# Side-chain changes in a minibinder against a Flavobacteriales NADH oxidase

Target, an NADH oxidase from a Flavobacteriales bacterium, possibly a single domain: MTAEELKNKIDKKSNIQIIDLREEYEFEDGSICNTNIPMGEVINRLHEINNKGEVVMFCKSGKRSKSMVFMLQKKFGLKHIQQLEGGYEAWCENN

Starting binder, 87 residues: QKLKLESLEEPEKDDNGNWTLPILIERPKDSKRPSAYFVQITGPDKADVAAAAKKVKAALNKVENPEDLDLSALDFAPGVEAELVVD

Co-folded model of the target and the binder:
């Protein structure tokens, strides 16, 4: 999912879960969303992630979230999860 | 320092058709360091990627910090790449 696509979904008030995978200090400095699950906590907090519908995860540049989404899809069967391409950096460039 | 490793049991194909195995490395939360890292392993042959993952996991057991991992010192089959994913 691109930053432009995510902005469009937010503007249309689409039902989408947005999860910030960055560390708490990054989240507190500014985020797209109100939900922070640092990458090291994701496996222990899977119950907080919607089982269906649209879910997007992001990190700073998209590199960490790409690896996390692949693992969640392939190991944990959560095939509906997407990452934000280019991460928070791409979001800030378009907003 | 207890590094906790989570990975796929076997390599899976990515969107580009390459065999890929991510290794998630969790560490106890520290105010100044990331709580988790990935090593991403990719290659054209499934068995070669799986073998590389075993070498990387063994090397991770010898370091306190994932950033101290010297991936260039590991001998991988041709076409296999391993990267410590940083952001």
């Amino acid at each position: 999912m691109t930053a432009e696509e995510l902005k469009n979904k937010i503007d249309k008030k689409s039902n989408i879960q947005i999860i910030d995978l960055r560390e708490e200090y990054e989240f507190e400095d500014g985020s797209i969303c109100n939900t922070n699950i640092p990458m090291g906590e994701v496996i222990n907090r899977l119950h907080e992630i919607n089982n269906k519908g649209e879910v997007v995860m992001f990190c700073k540049s998209g590199k960490r979230s790409k690896s996390m989404v692949f693992m969640l899809q392939k190991k944990f069967g959560l095939k509906h999860i997407q990452q934000l391409e280019g991460g928070y950096e791409a979001w800030c460039e378009n907003n | 320092q207890k590094l906790k490793l989570e990975s796929l049991e076997e390599p899976e194909k990515d969107d580009n058709g390459n065999w890929t195995l991510p290794i998630l490395i969790e560490r106890p939360k520290d105010s100044k360091r990331p709580s988790a890292y990935f090593v991403q392993i990719t290659g054209p042959d499934k068995a070669d990627v799986a073998a590389a993952a075993k070498k990387v996991k063994a090397a991770l057991n010898k370091v306190e910090n994932p950033e101290d991992l010297d991936l260039s010192a590991l001998d991988f089959a041709p076409g296999v790449e391993a990267e410590l994913v940083v952001d």

The target site combined a hydrophobic, helical surface (Met39, Ile43, Met68, Phe70, Met71) with polar Glu23 and Ser67. Lys74 and Lys75 lay at one end, and the Cys59–Gly62 loop, Lys63 and Arg64 at the other. The binder met it with strands and loops.

All structures and effects described here were computed, not measured. Each variant was built on and compared with the reference, the best design up to that point.

## Asp14 to Leu, Lys29 to Leu, Ala36 to Pro

This variant was predicted to weaken binding greatly. Binder Leu29 gained packing on target Glu41, and Pro36 touched target Gly40 as well as Met39, while Leu14 made no steady contact. These contacts did not explain the loss, although proline lacks a backbone NH and may have strained its strand.

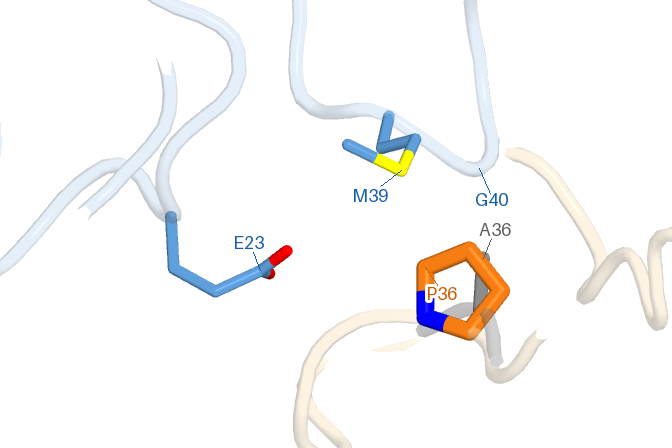
Binder Ala36 to Pro near target Glu23, Met39 and Gly40, with the old side chain gray, the new one orange and target residues blue. In every panel, a dashed line is a polar contact in that particular model; the discussion ignores those that don't recur across predictions.

## Leu8 to Ala, Thr20 to Ile, Gln40 to His, Asp87 to Asn

These changes came out far behind in the prediction. Binder Ala8 lost leucine's packing on target Met71, Lys74 and Lys75. Neutral Asn87 gave up the salt bridge to target Arg64, hydrogen bonding only through its backbone. Ile20 and His40 kept their predecessors' contacts, so positions 8 and 87 were the likelier causes.

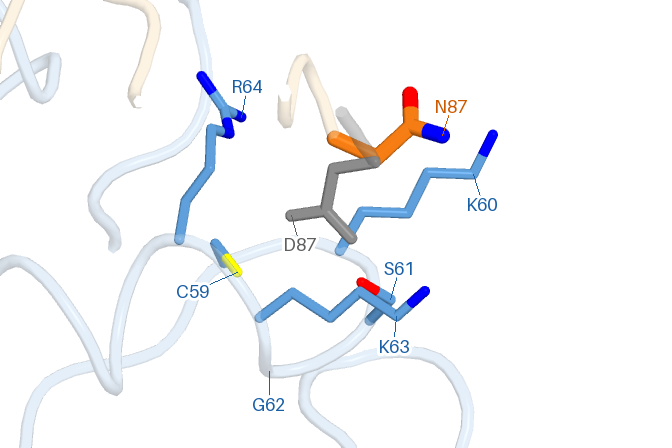
Binder Asp87 to Asn beside target Cys59 through Arg64.

## Ser7 to Ala, Leu8 to Phe, Tyr37 to Val, Gln40 to Met

Weaker binding was predicted. Binder Ala7 kept the backbone hydrogen bond to target Lys75, Phe8 added packing on target Phe70, and position 37 remained marginal. Met40 packed on target Ser67 in place of glutamine's hydrogen bond, possibly a poor exchange against a hydroxyl.

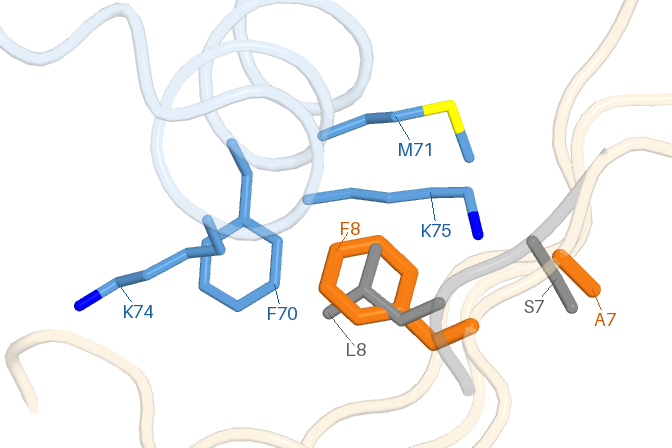
Binder Leu8 to Phe and Ser7 to Ala, with target Phe70, Met71, Lys74 and Lys75.

## Leu8 to Gln, Leu24 to Ile, Phe38 to Arg, Asp87 to Lys

The variant fell far behind in the prediction and could not be placed reliably on the target. Binder Arg38 put a charge where phenylalanine had covered three target methionines, and Lys87 reversed the charge that had paired with target Arg64. Either could plausibly have disrupted the interface.

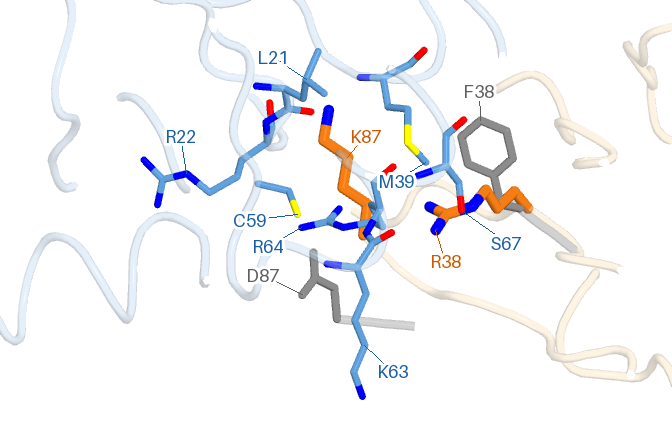
Binder Asp87 to Lys and Phe38 to Arg, overlaid on the reference pose near target Met39, Lys63, Arg64 and Ser67.

## Glu6 to Asp, Thr20 to Val, Pro22 to Ala, Gln40 to Arg

Together, these were predicted to weaken binding. Binder Asp6 kept the salt bridge to target Lys75 but no longer packed on Met71, and Ala22 lost proline's packing on target Phe70 and Met71. Val20 still met target Phe70. Arg40 traded the bond to target Ser67 for a probably repulsive approach to Lys66.

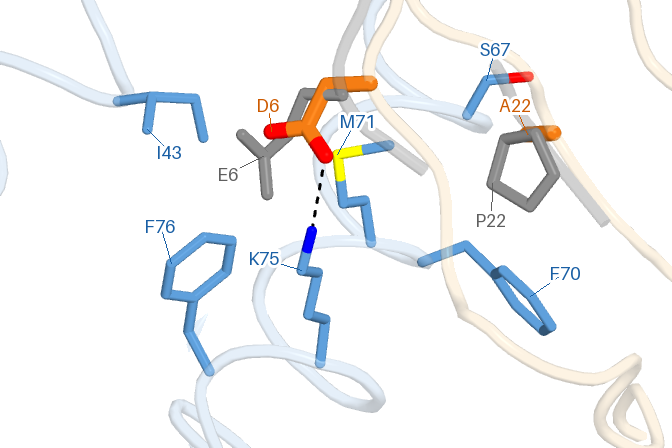
Binder Glu6 to Asp and Pro22 to Ala, with target Ser67, Phe70, Met71 and Lys75.

## Thr20 to Val, Pro22 to Leu, Glu26 to Pro

This combination was predicted to strengthen binding and became the reference. Binder Leu22 packed on target Ser67 as well as Phe70 and Met71, while Val20 stayed on Phe70 and Pro26 made no steady contact. Fuller nonpolar coverage of that helix probably helped, outweighing losses such as a hydrogen bond from binder Ser35 to target Glu23. No change was tested alone.

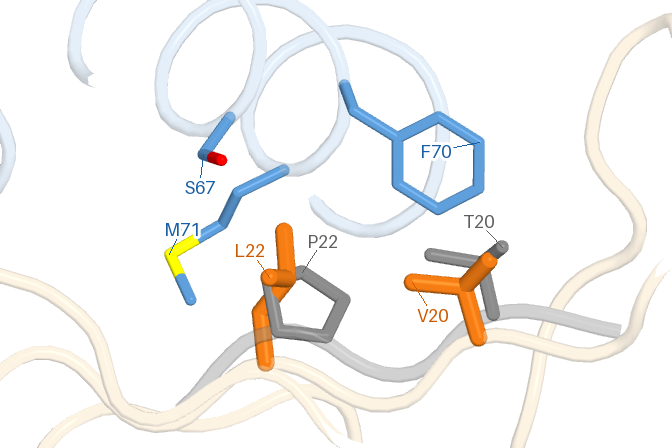
Binder Pro22 to Leu and Thr20 to Val against target Ser67, Phe70 and Met71.

## Leu22 to Ser, Ala36 to Gly, Asp87 to Tyr

Predicted binding weakened sharply, and no dependable pose emerged. Binder Ser22 removed most of the side chain covering target Phe70 and Met71, Gly36 removed the methyl on target Met39, and Tyr87 could not form a salt bridge with target Arg64. Their separate costs were unknown.

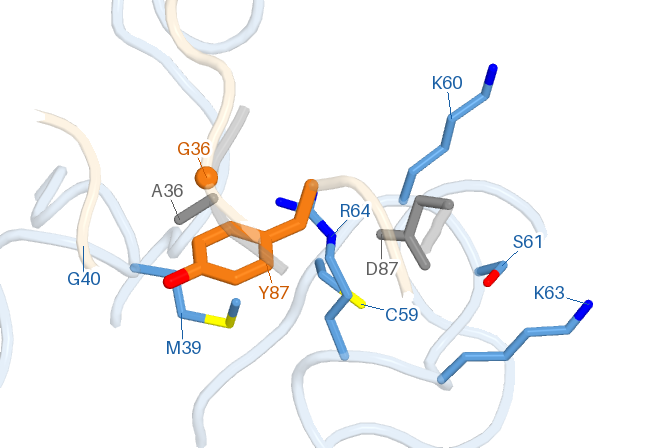
Binder Asp87 to Tyr and Ala36 to Gly, overlaid on the reference pose near target Met39, Ser61 and Arg64.

## Leu24 to Val, Phe38 to Trp, Val85 to Asp

The prediction put this variant far behind. Binder Val24 no longer reached target Met68, and Trp38 touched target Arg64 but lost Met68 and Met71. Asp85 lost valine's packing on target Lys63 and Arg64 and formed no salt bridge, suggesting that this position suited contact with their aliphatic stems.

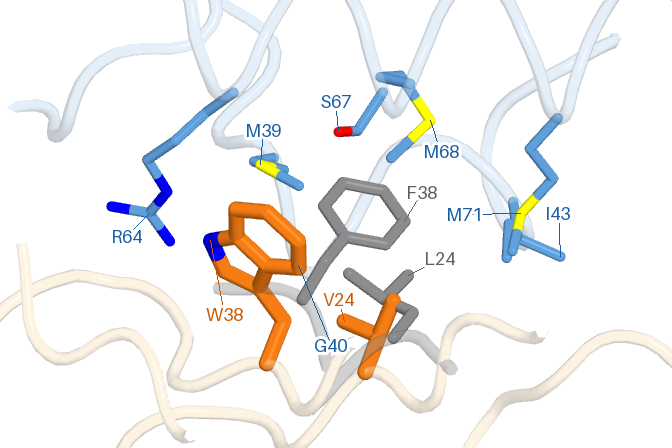
Binder Phe38 to Trp and Leu24 to Val, with target Met39, Arg64, Met68 and Met71.

## Leu3 to Phe, Arg27 to Asn, Phe38 to Met, Asp75 to Pro

These changes came out ahead in the prediction and were carried into the new reference. Binder Met38 packed on target Met39, Ser67 and Met68 but left Met71, while binder Leu24 shifted from Met68 to Met39 and Met71. Flexible methionine may have let the surfaces settle together. Asn27 lost a salt bridge to target Glu23, and binder positions 3 and 75 made no steady contact, though indirect effects remained possible.

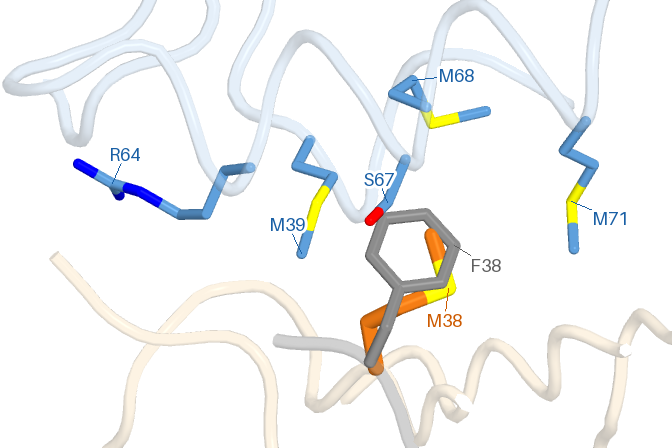
Binder Phe38 to Met among target Met39, Ser67, Met68 and Met71.

## Ser35 to Tyr, Ala36 to Asn, Gln40 to Leu, Asp87 to Glu

Much weaker binding was predicted. Binder Tyr35 lost serine's hydrogen bonds to target Glu23 and the Gly40 backbone, Asn36 stopped packing on target Met39, and Leu40 could not hydrogen bond to target Ser67. Glu87 retained the salt bridge to target Arg64, so keeping that charge pair was evidently not enough.

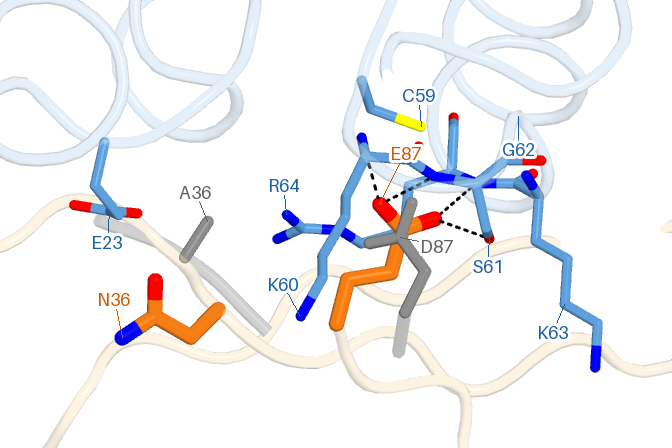
Binder Asp87 to Glu and Ala36 to Asn, with target Glu23 and Cys59 through Arg64.

## Glu9 to Asp, Leu21 to Tyr, Asn65 to Asp

Predicted binding was essentially unchanged, and the reference was kept. None of these binder positions had made steady contact, and Asp9 only grazed target Lys75. Binder Leu8 lost packing on target Lys74 and Lys75 without evident cost.

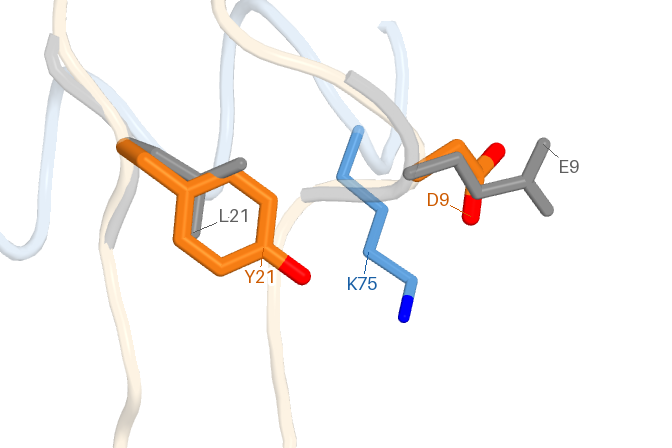
Binder Glu9 to Asp and Leu21 to Tyr, shown with target Lys75.

## Glu6 to Asp, Glu12 to Ile, Val85 to Met

This set came out far behind in the prediction. The shorter binder Asp6 lost both the salt bridge to target Lys75 and packing on Ile43 and Phe76. Met85 held target Lys63 but not Arg64 or Ser67. Ile12 added contact with target Lys75, apparently too little to compensate.

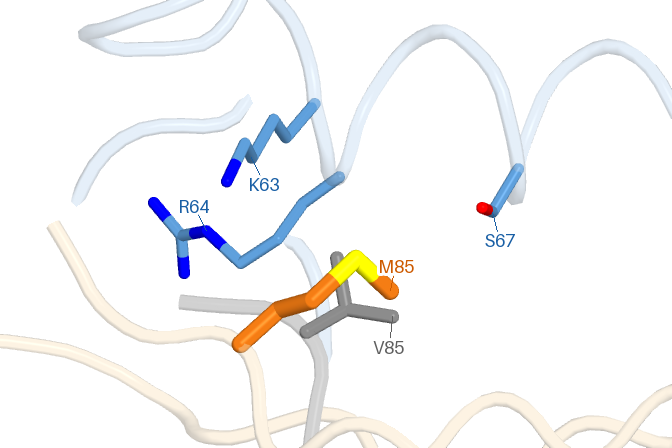
Binder Val85 to Met beside target Lys63, Arg64 and Ser67.

## Lys4 to Ser, Ser35 to Pro, Glu83 to Arg

The variant was predicted to weaken binding. Binder Pro35, with neither a hydroxyl nor a backbone NH, lost the hydrogen bonds to target Glu23 and Gly40. This was the likeliest cause, since binder positions 4 and 83 had little or no contact.

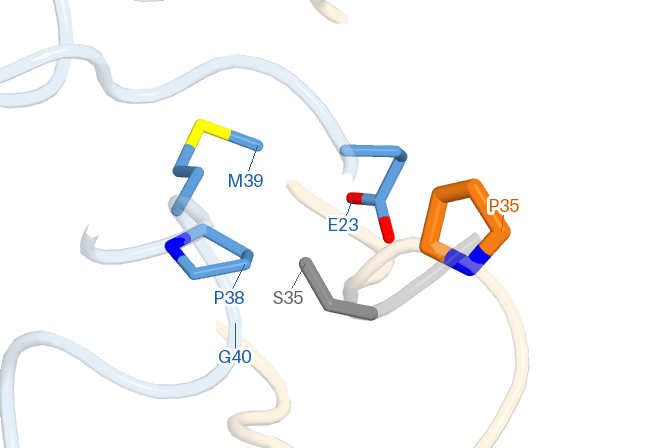
Binder Ser35 to Pro near target Glu23, Pro38, Met39 and Gly40.

## Leu22 to Phe, Ser35 to Val, Val85 to Asp

A large loss of binding was predicted. Binder Phe22, though bigger than leucine, no longer packed on target Met71. Val35 rested against target Glu23 without hydrogen bonding, and Asp85 only brushed target Lys63 and Arg64, again without a salt bridge.

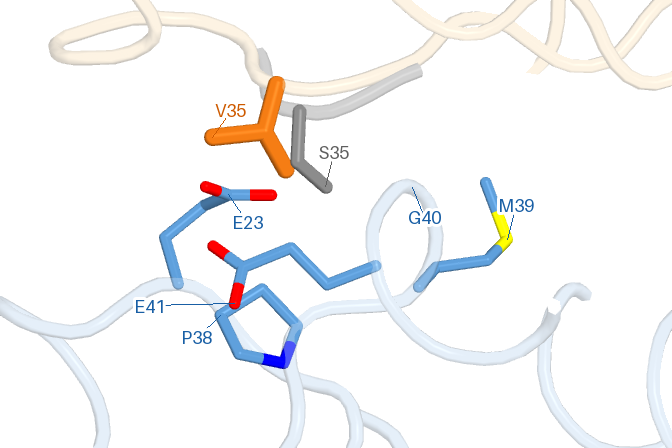
Binder Ser35 to Val, with target Glu23 and Pro38 through Glu41.

## Leu8 to Ile, Leu24 to Ala, Ser35 to Ala

These changes landed far behind in the prediction. Binder Ile8 kept most of leucine's packing, but Ala24 seemed too short to cover target Met39 and Met71, and Ala35 lost serine's hydrogen bonds. The salt bridge from binder Glu6 to target Lys75 also disappeared.

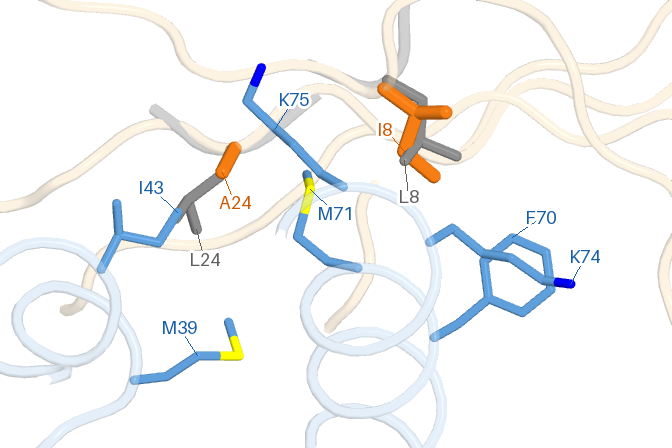
Binder Leu8 to Ile and Leu24 to Ala, with target Met39, Phe70, Met71 and Lys75.

## Leu8 to Phe, Leu24 to Lys, Asp87 to Leu

Binding was predicted to weaken greatly, with no trustworthy pose. Binder Lys24 brought charge to a position facing target methionines, while Leu87 removed the carboxylate from the target's basic loop region. Both were plausible mismatches, whereas Phe8 had allowed a pose earlier.

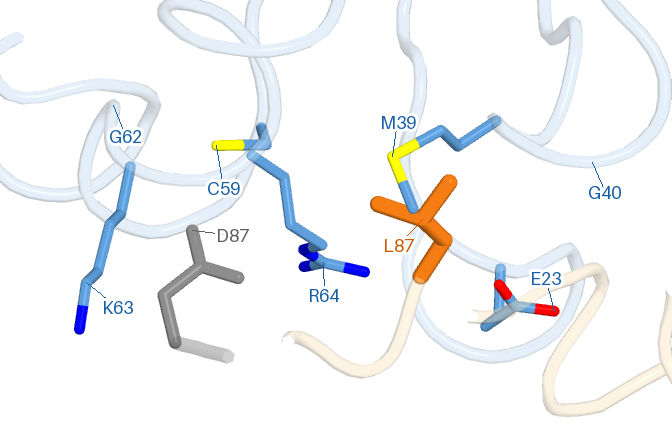
Binder Asp87 to Leu, overlaid on the reference pose near target Cys59, Gly62, Lys63 and Arg64.

## The final design and the target's preferences

The best design carried Leu3 to Phe, Thr20 to Val, Pro22 to Leu, Glu26 to Pro, Arg27 to Asn, Phe38 to Met and Asp75 to Pro. It came out ahead of the start in the prediction, with a confidently modelled interface.

Final binder: QKFKLESLEEPEKDDNGNWVLLILIPNPKDSKRPSAYMVQITGPDKADVAAAAKKVKAALNKVENPEDLDLSALPFAPGVEAELVVD

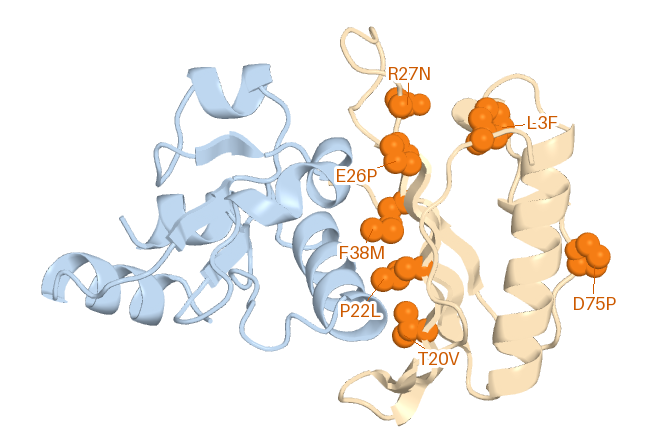
The final complex, with the target pale blue, the binder pale orange and the changed side chains as orange spheres.

Because changes came in groups, preferences at single positions remained inferences. The predictions favored a nonpolar core of binder Leu8, Val20, Leu22, Leu24, Ala36 and Met38 over target Met39, Met68, Phe70 and Met71, with binder Val85 against target Lys63 and Arg64.

Around that core, they favored binder Glu6 reaching target Lys75, Ser35 hydrogen bonding to target Glu23 and Gly40, Gln40 to target Ser67, and Asp87 engaging target Ser61 and Arg64. They disfavored variants that shrank the core leucines, put bulkier aromatics at binder positions 22 or 38, added charge at 24, 38 or 85, or replaced Ser35 or Asp87.